User: The target is a Pseudomonas antitoxin Xre/MbcA/ParS toxin-binding domain-containing protein.

Target sequence: MASPKTRTGKATPAAGRPTEYLLRTDSGQLSPVAVYKLTAKGFELKDVQAMLSISNLYSEKNILSRIVGKSLRNVHRQGSSKQPVRLNSQQSAIAFQYACVLEHAINVFGAQKLAEEWLGRPCKYLEGDVPLDVIDNAVGFQAVQDYLKRIEYGLYH

Starting minibinder: GYSKEEAIKIGAKEIREFYKKLSGEDIPLDSLSDKELIELMKKNPKHREAFMKKGIKDPEKQKAFLAALEAVQ

Modelled complex:
Amino acid sequence: MASPKTRTGKATPAAGRPTEYLLRTDSGQLSPVAVYKLTAKGFELKDVQAMLSISNLYSEKNILSRIVGKSLRNVHRQGSSKQPVRLNSQQSAIAFQYACVLEHAINVFGAQKLAEEWLGRPCKYLEGDVPLDVIDNAVGFQAVQDYLKRIEYGLYH
Amino acid sequence: GYSKEEAIKIGAKEIREFYKKLSGEDIPLDSLSDKELIELMKKNPKHREAFMKKGIKDPEKQKAFLAALEAVQ
């Protein structure tokens, strides 16, 4: 397994794209069918935690608990054991939604700090809701993605 | 021309207005300094090109932004 490789010096190494942490490869190299099958199989907890750790916003807002839901304490206990922990299909889909939105917003705004600033603040197009708060709902995820697509069209076209 | 500091301030102000118009939101953009906003445009050719084409109408401000790109290391 290739890890996202560091280079070094004082600067933070370039990280892989958020979805690469979960798919362990560039999502552009996978068909949509391959992506949904990997998601349905379930992601390993360690890979989800690694993806979340690339974002101070996702870490500070405890997105892991939104992904895992009521079984959070059981997942943490299992994650401390010697056995790998794998999330179920529904939890993995939610993790993938968060990864997709972060990746898309970074591309649209051009910097992770700007993307996170937008994600963490009330949004008029969501009638005052915060984008980060609605991504764990598949319909909310789609609304956020649709809005990012509108911004993207205004930027590039 | 513009001093180094003046060019950066003018360029950054125009970038902040561009993102406000692009998103339709009053995004504070407080997480990036004026210099960091110029560097963002330097690192992102597609955003820079869109910004120059759609975000700056005033030739004087275009000159300031170009000077700001040169001033930032």

Model: The structures described here, and every gain, loss or neutral effect, are computational estimates rather than measurements.

User: The first variant is D30E. The binder's D30 sits in a loop, with no steady target contact. What happens?

Model: The mutation is computed to be neutral, so the starting design remains the template. E30 forms a backbone hydrogen bond to the target's E117. Both side chains are acidic, which may explain why the extra length matters so little.

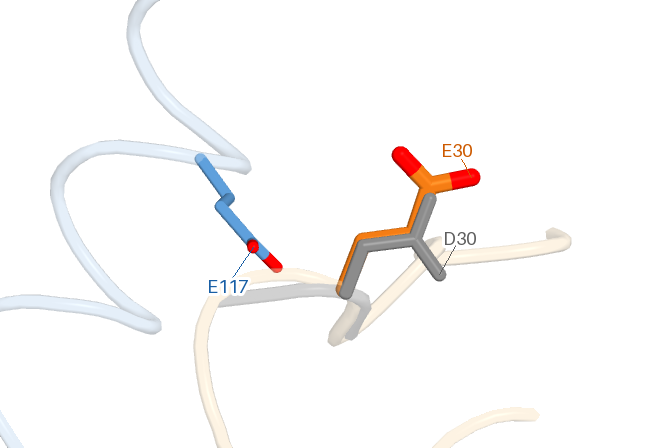
D30E near the target's E117, with the old side chain in gray, the new one in orange and target residues in blue. Throughout, dashed lines are the polar contacts of just the one model drawn; the text follows the consensus of the predictions, so the two can differ.

User: What about E25A? This loop glutamate rests against the target's C123 and K124 and hydrogen-bonds to the K124 backbone.

Model: That is computed to be unfavorable. A25 has no lasting contact with the target, probably because a methyl group has neither the reach nor the hydrogen-bonding ability of glutamate.

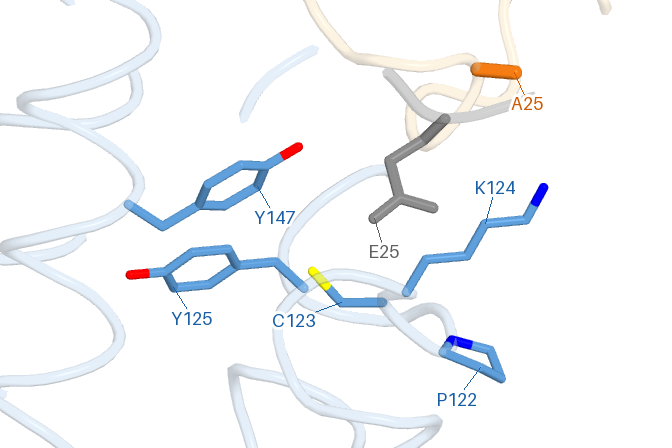
E25A with target residues C123, K124, Y125 and Y147.

User: In the binder's second helix, L40 lies against the target's G110 and A111. How does L40Y fare?

Model: It is computed to be strongly unfavorable. Y40 contacts F109 and G110 but leaves A111. The binder's Y19 loses its hydrogen bond to the F109 backbone, and its S31 loses one to E117. The large ring may not fit this spot without displacing other parts of the binder.

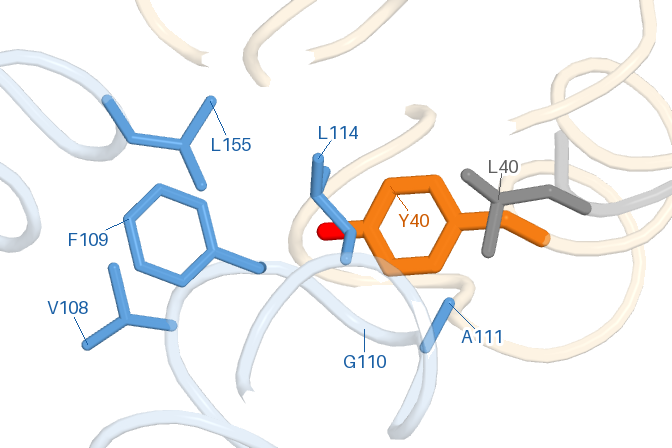
L40Y with target residues F109, G110 and A111.

User: The binder's loop residue S31 hydrogen-bonds to the target's E117. What does S31R do?

Model: The effect is computed to be unfavorable. R31 makes a salt bridge with E117, but it also lies against the target's positively charged R121. Repulsion and added bulk may outweigh the new attraction.

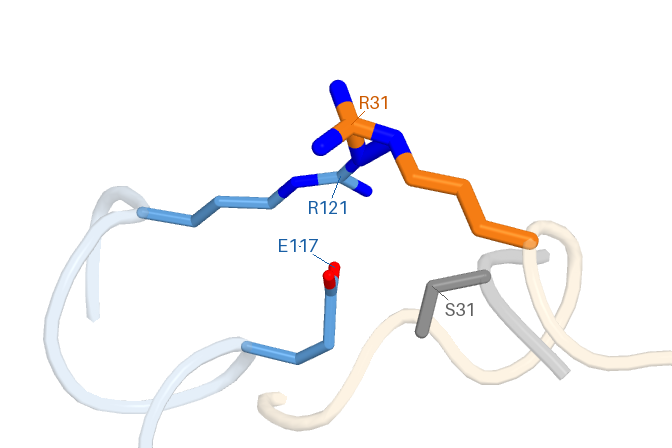
S31R with target residues E117 and R121, the old binder overlaid on the new pose.

User: A50, in the binder's third helix, touches the target's L155. And with A50T?

Model: This one is computed to be favorable, and it becomes the template. T50 stays against L155 and adds a hydrogen bond to its backbone. Threonine likely suits the site by offering a methyl group for the nonpolar side chain and a hydroxyl for the polar backbone. Elsewhere, the binder's G24 and S31 gain backbone hydrogen bonds to K124 and E117, respectively, while its F18 moves off L155.

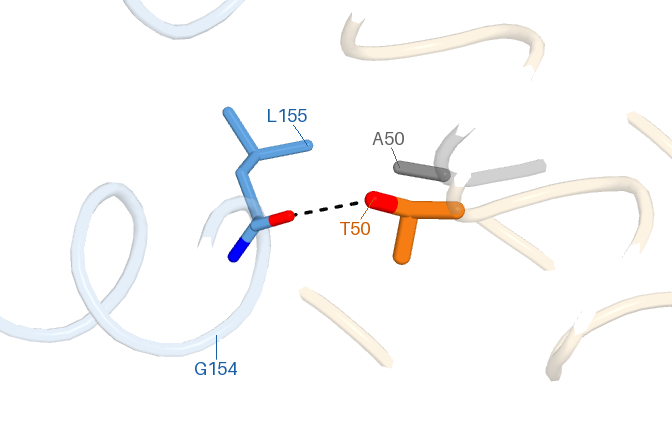
A50T with target residues G154 and L155.

User: On that template, K43 in the binder's second helix has no consistent target contact. How is K43R?

Model: Although it preserves the charge, it is computed to be unfavorable. R43 only grazes the target's G110 and A111, while the binder's S31 loses its contact with K113 and its backbone hydrogen bond to E117. The local contacts offer no clear explanation.

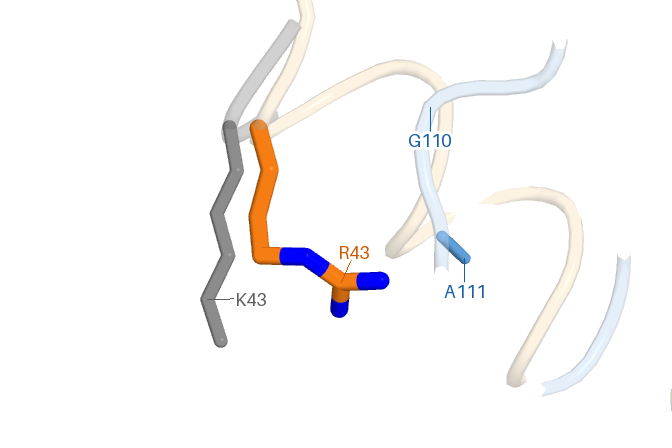
K43R with target residues G110 and A111.

User: The binder's E25 now lies against C123, K124 and Y147, with hydrogen bonds to the backbones of K124 and Y125. What comes of E25D?

Model: Shortening it is computed to be highly unfavorable. D25 keeps no steady hold on the target. Its neighbor D26 picks up C123 and K124, but the binder's Y19 comes away from F109 and L114. Together with E25A, this suggests that glutamate's length matters and that the charge alone is insufficient.

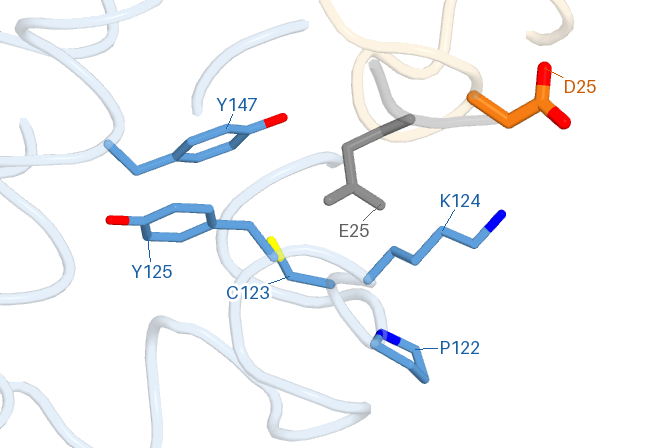
E25D with target residues C123, K124, Y125 and Y147.

User: In the template, S31 touches the target's K113, hydrogen-bonds to its backbone, and bonds to E117 through both side chain and backbone. What about S31N?

Model: That variant is computed to be very unfavorable. N31 retains only a hydrogen bond to E117, and the binder's Y19 loses its packing against F109 and L114. The amide is polar, but probably the wrong size and shape to reproduce serine's network.

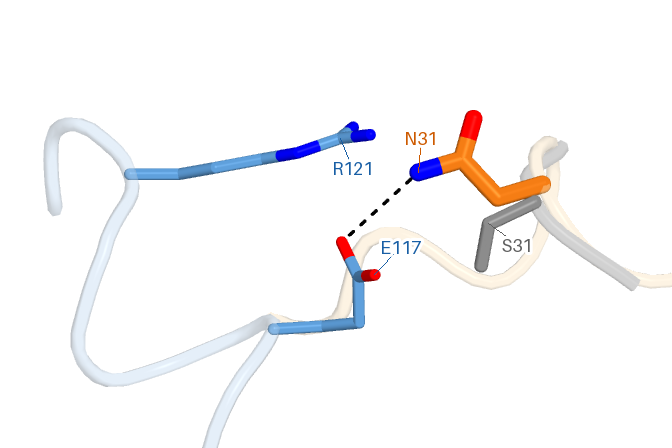
S31N with target residues E117 and R121, the old binder overlaid on the new pose.

User: Next door in the binder loop, L32 nestles against the target's K113 and L114. How does L32F compare?

Model: The swap is computed to be markedly unfavorable. F32 keeps both partners and reaches E117 too, but the binder's G24 and E25 lose contacts with K124. The rigid ring may shift the loop, so touching more residues need not mean a better fit.

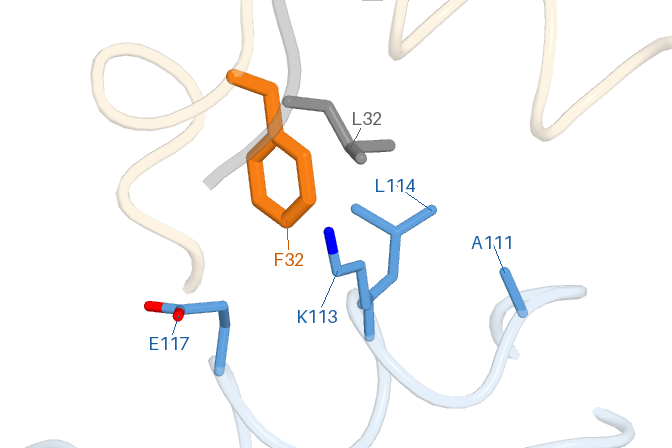
L32F with target residues K113, L114 and E117.

User: Back at the binder's L40, which covers G110 and A111, what is the result of L40A?

Model: It is computed to be strongly unfavorable, so the A50T template stays. A40 touches the target's L114 but leaves both original partners. With tyrosine also faring poorly, the site appears to need a medium-sized hydrophobic side chain.

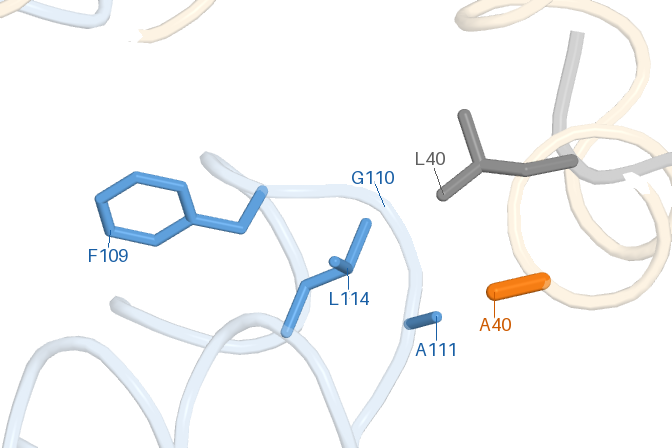
L40A with target residues G110, A111 and L114.

User: S31A removes the hydroxyl from the serine that bonds to K113 and E117. Where does that leave the design?

Model: Losing it is computed to be unfavorable. A31 makes a backbone hydrogen bond to K113 and rests against E117 without bonding to it. The binder's Y19 also lets go of F109 and L114. Small size alone seems insufficient, which points to a role for the hydroxyl.

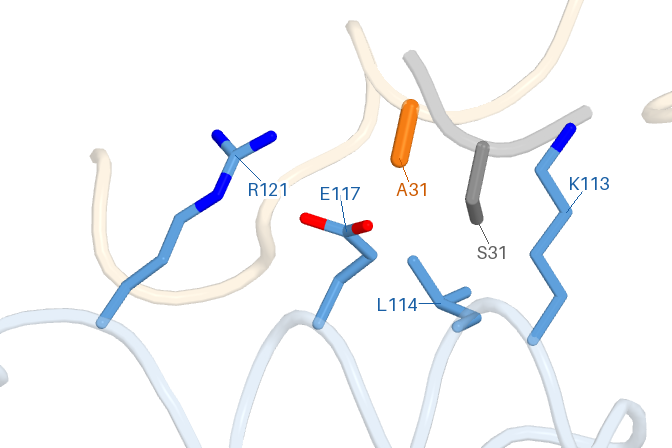
S31A with target residues K113, L114 and E117.

User: And L32E, at the binder leucine that meets K113 and L114?

Model: The change is computed to be very unfavorable. E32 forms a salt bridge with K113, but gives up L114 and brings a negative charge near the target's E117. Considering L32F as well, both leucine's shape and its nonpolar character probably matter.

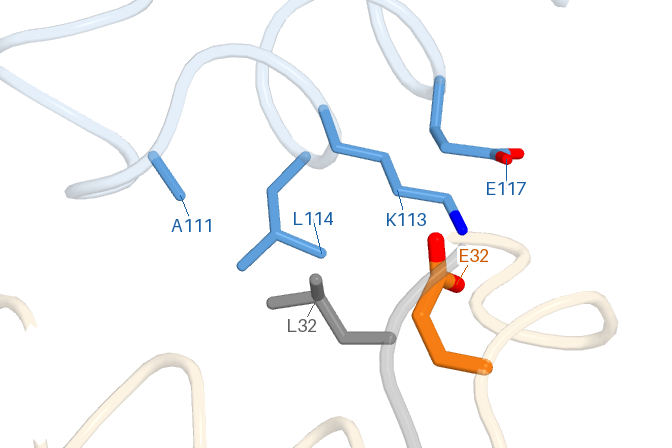
L32E with target residues K113, L114 and E117.

User: S23, in the binder's first helix, makes a backbone hydrogen bond to the target's Y147. What does S23Q give?

Model: Glutamine there is computed to be highly unfavorable. Q23 leans on I151 and no longer bonds to Y147, while the binder's Y19 loses F109 and L114. The longer side chain may change how this helix sits on the target.

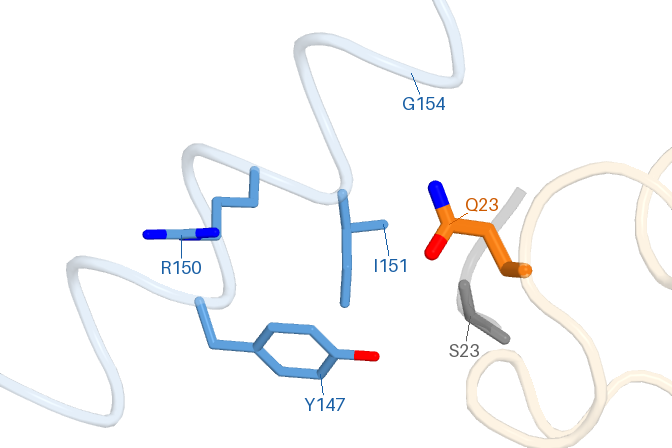
S23Q with target residues Y147 and I151.

User: Beside it, the binder's L22 contacts the target's I151, G154 and L155. How about L22I?

Model: This mutation is computed to be sharply unfavorable. I22 keeps I151 and L155 but misses G154, and the binder's E25 loses Y125 and Y147. Isoleucine is similarly hydrophobic, but branches closer to the backbone, which may suit both the helix and this surface less well.

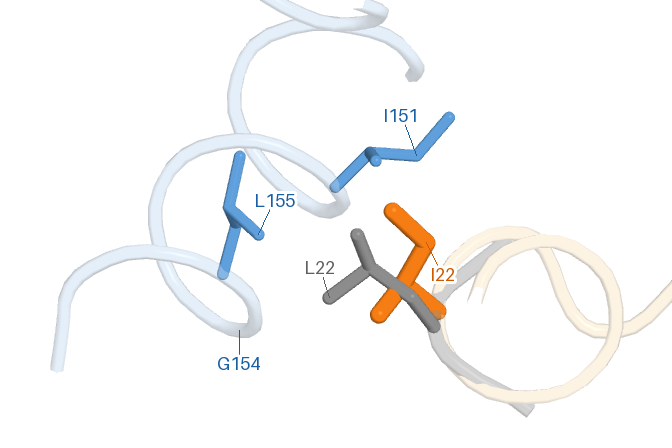
L22I with target residues I151, G154 and L155.

User: What if S31, with its hydrogen bonds to K113 and E117, is changed by S31P?

Model: Proline is computed to be strongly unfavorable. P31 touches both residues and makes a backbone hydrogen bond to K113, but the bonds to E117 disappear, as do the binder's Y19 contacts with F109 and L114. Proline has neither a hydroxyl nor a backbone NH to donate. All four replacements suggest that serine's combination of small size and hydrogen bonding is hard to match.

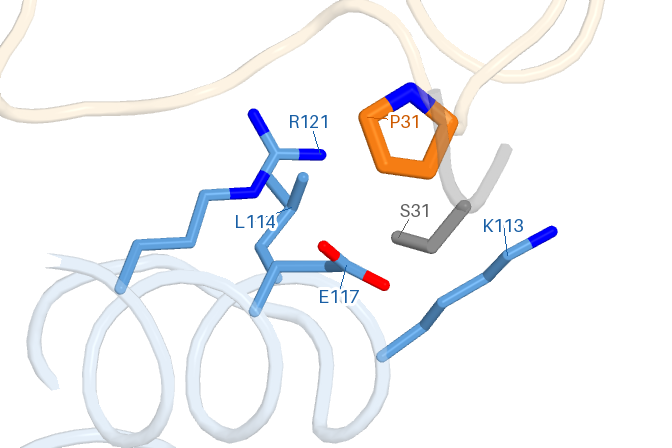
S31P with target residues K113, L114 and E117.

User: The binder's loop residue L29 lies against the target's L114 and makes a backbone hydrogen bond to E117. What happens with L29A?

Model: The variant is computed to be favorable and becomes the template, carrying A50T with it. A29 keeps the bond to E117 and gives up L114. The binder's F18 regains L155, and its D26 meets C123, although the L22 contact with G154 and the S23 bond to Y147 are lost. A smaller side chain may let the loop settle more comfortably, but the contacts do not establish the cause.

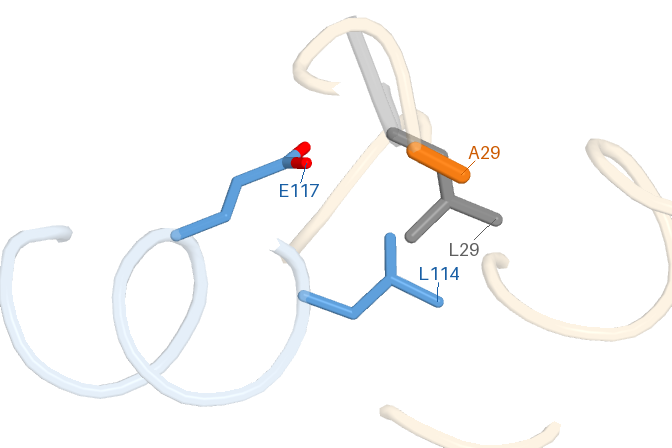
L29A with target residues L114 and E117.

User: In this template, the binder's D30 has a salt bridge with R121 and a backbone hydrogen bond to the like-charged E117. How does D30H do?

Model: It is computed to be very unfavorable. H30 makes no steady target contact, and the binder's E25 loses its backbone hydrogen bond to K124. Mostly uncharged, histidine probably cannot replace the attraction to R121. That fits the neutral result for D30E, which kept the acid, albeit on an earlier template.

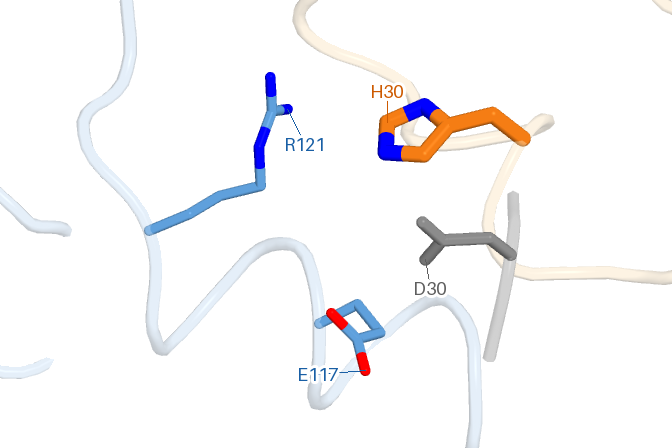
D30H with target residues E117 and R121.

User: Which design is best overall, and what does this target want from a binder?

Model: The best combines A50T and L29A. It is computed to be far more favorable than the start, with a confidently predicted interface.

Final sequence: GYSKEEAIKIGAKEIREFYKKLSGEDIPADSLSDKELIELMKKNPKHRETFMKKGIKDPEKQKAFLAALEAVQ

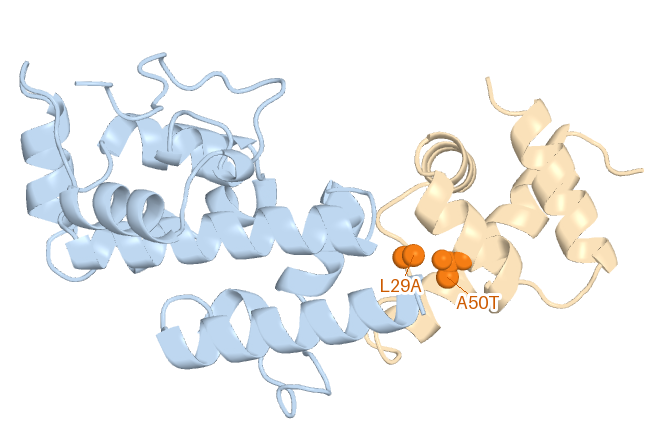
The final complex, with the target in pale blue, the binder in pale orange and the side chains that differ from the start as orange spheres.

The predictions favor leucine at binder positions 22, 32 and 40, meeting the target's I151 and L155, K113 and L114, and G110 and A111, respectively. They also favor hydroxyls in two places: serine at 31 for K113 and E117, and threonine at 50 for the L155 backbone. In the loop, they prefer alanine at 29, an acid at 30 near R121, and glutamate at 25, although the binder's D26 makes most of the final contacts with C123 and K124. The binder's Y19, H47 and K54 also hydrogen-bond to the target backbone, but no variant tests them directly.

The predictions argue against resizing or reshaping those three leucines, shortening E25, enlarging S23, replacing S31 or swapping K43 for arginine. They also disfavor adding a charge that gains one partner while landing beside a like charge, as at positions 31 and 32.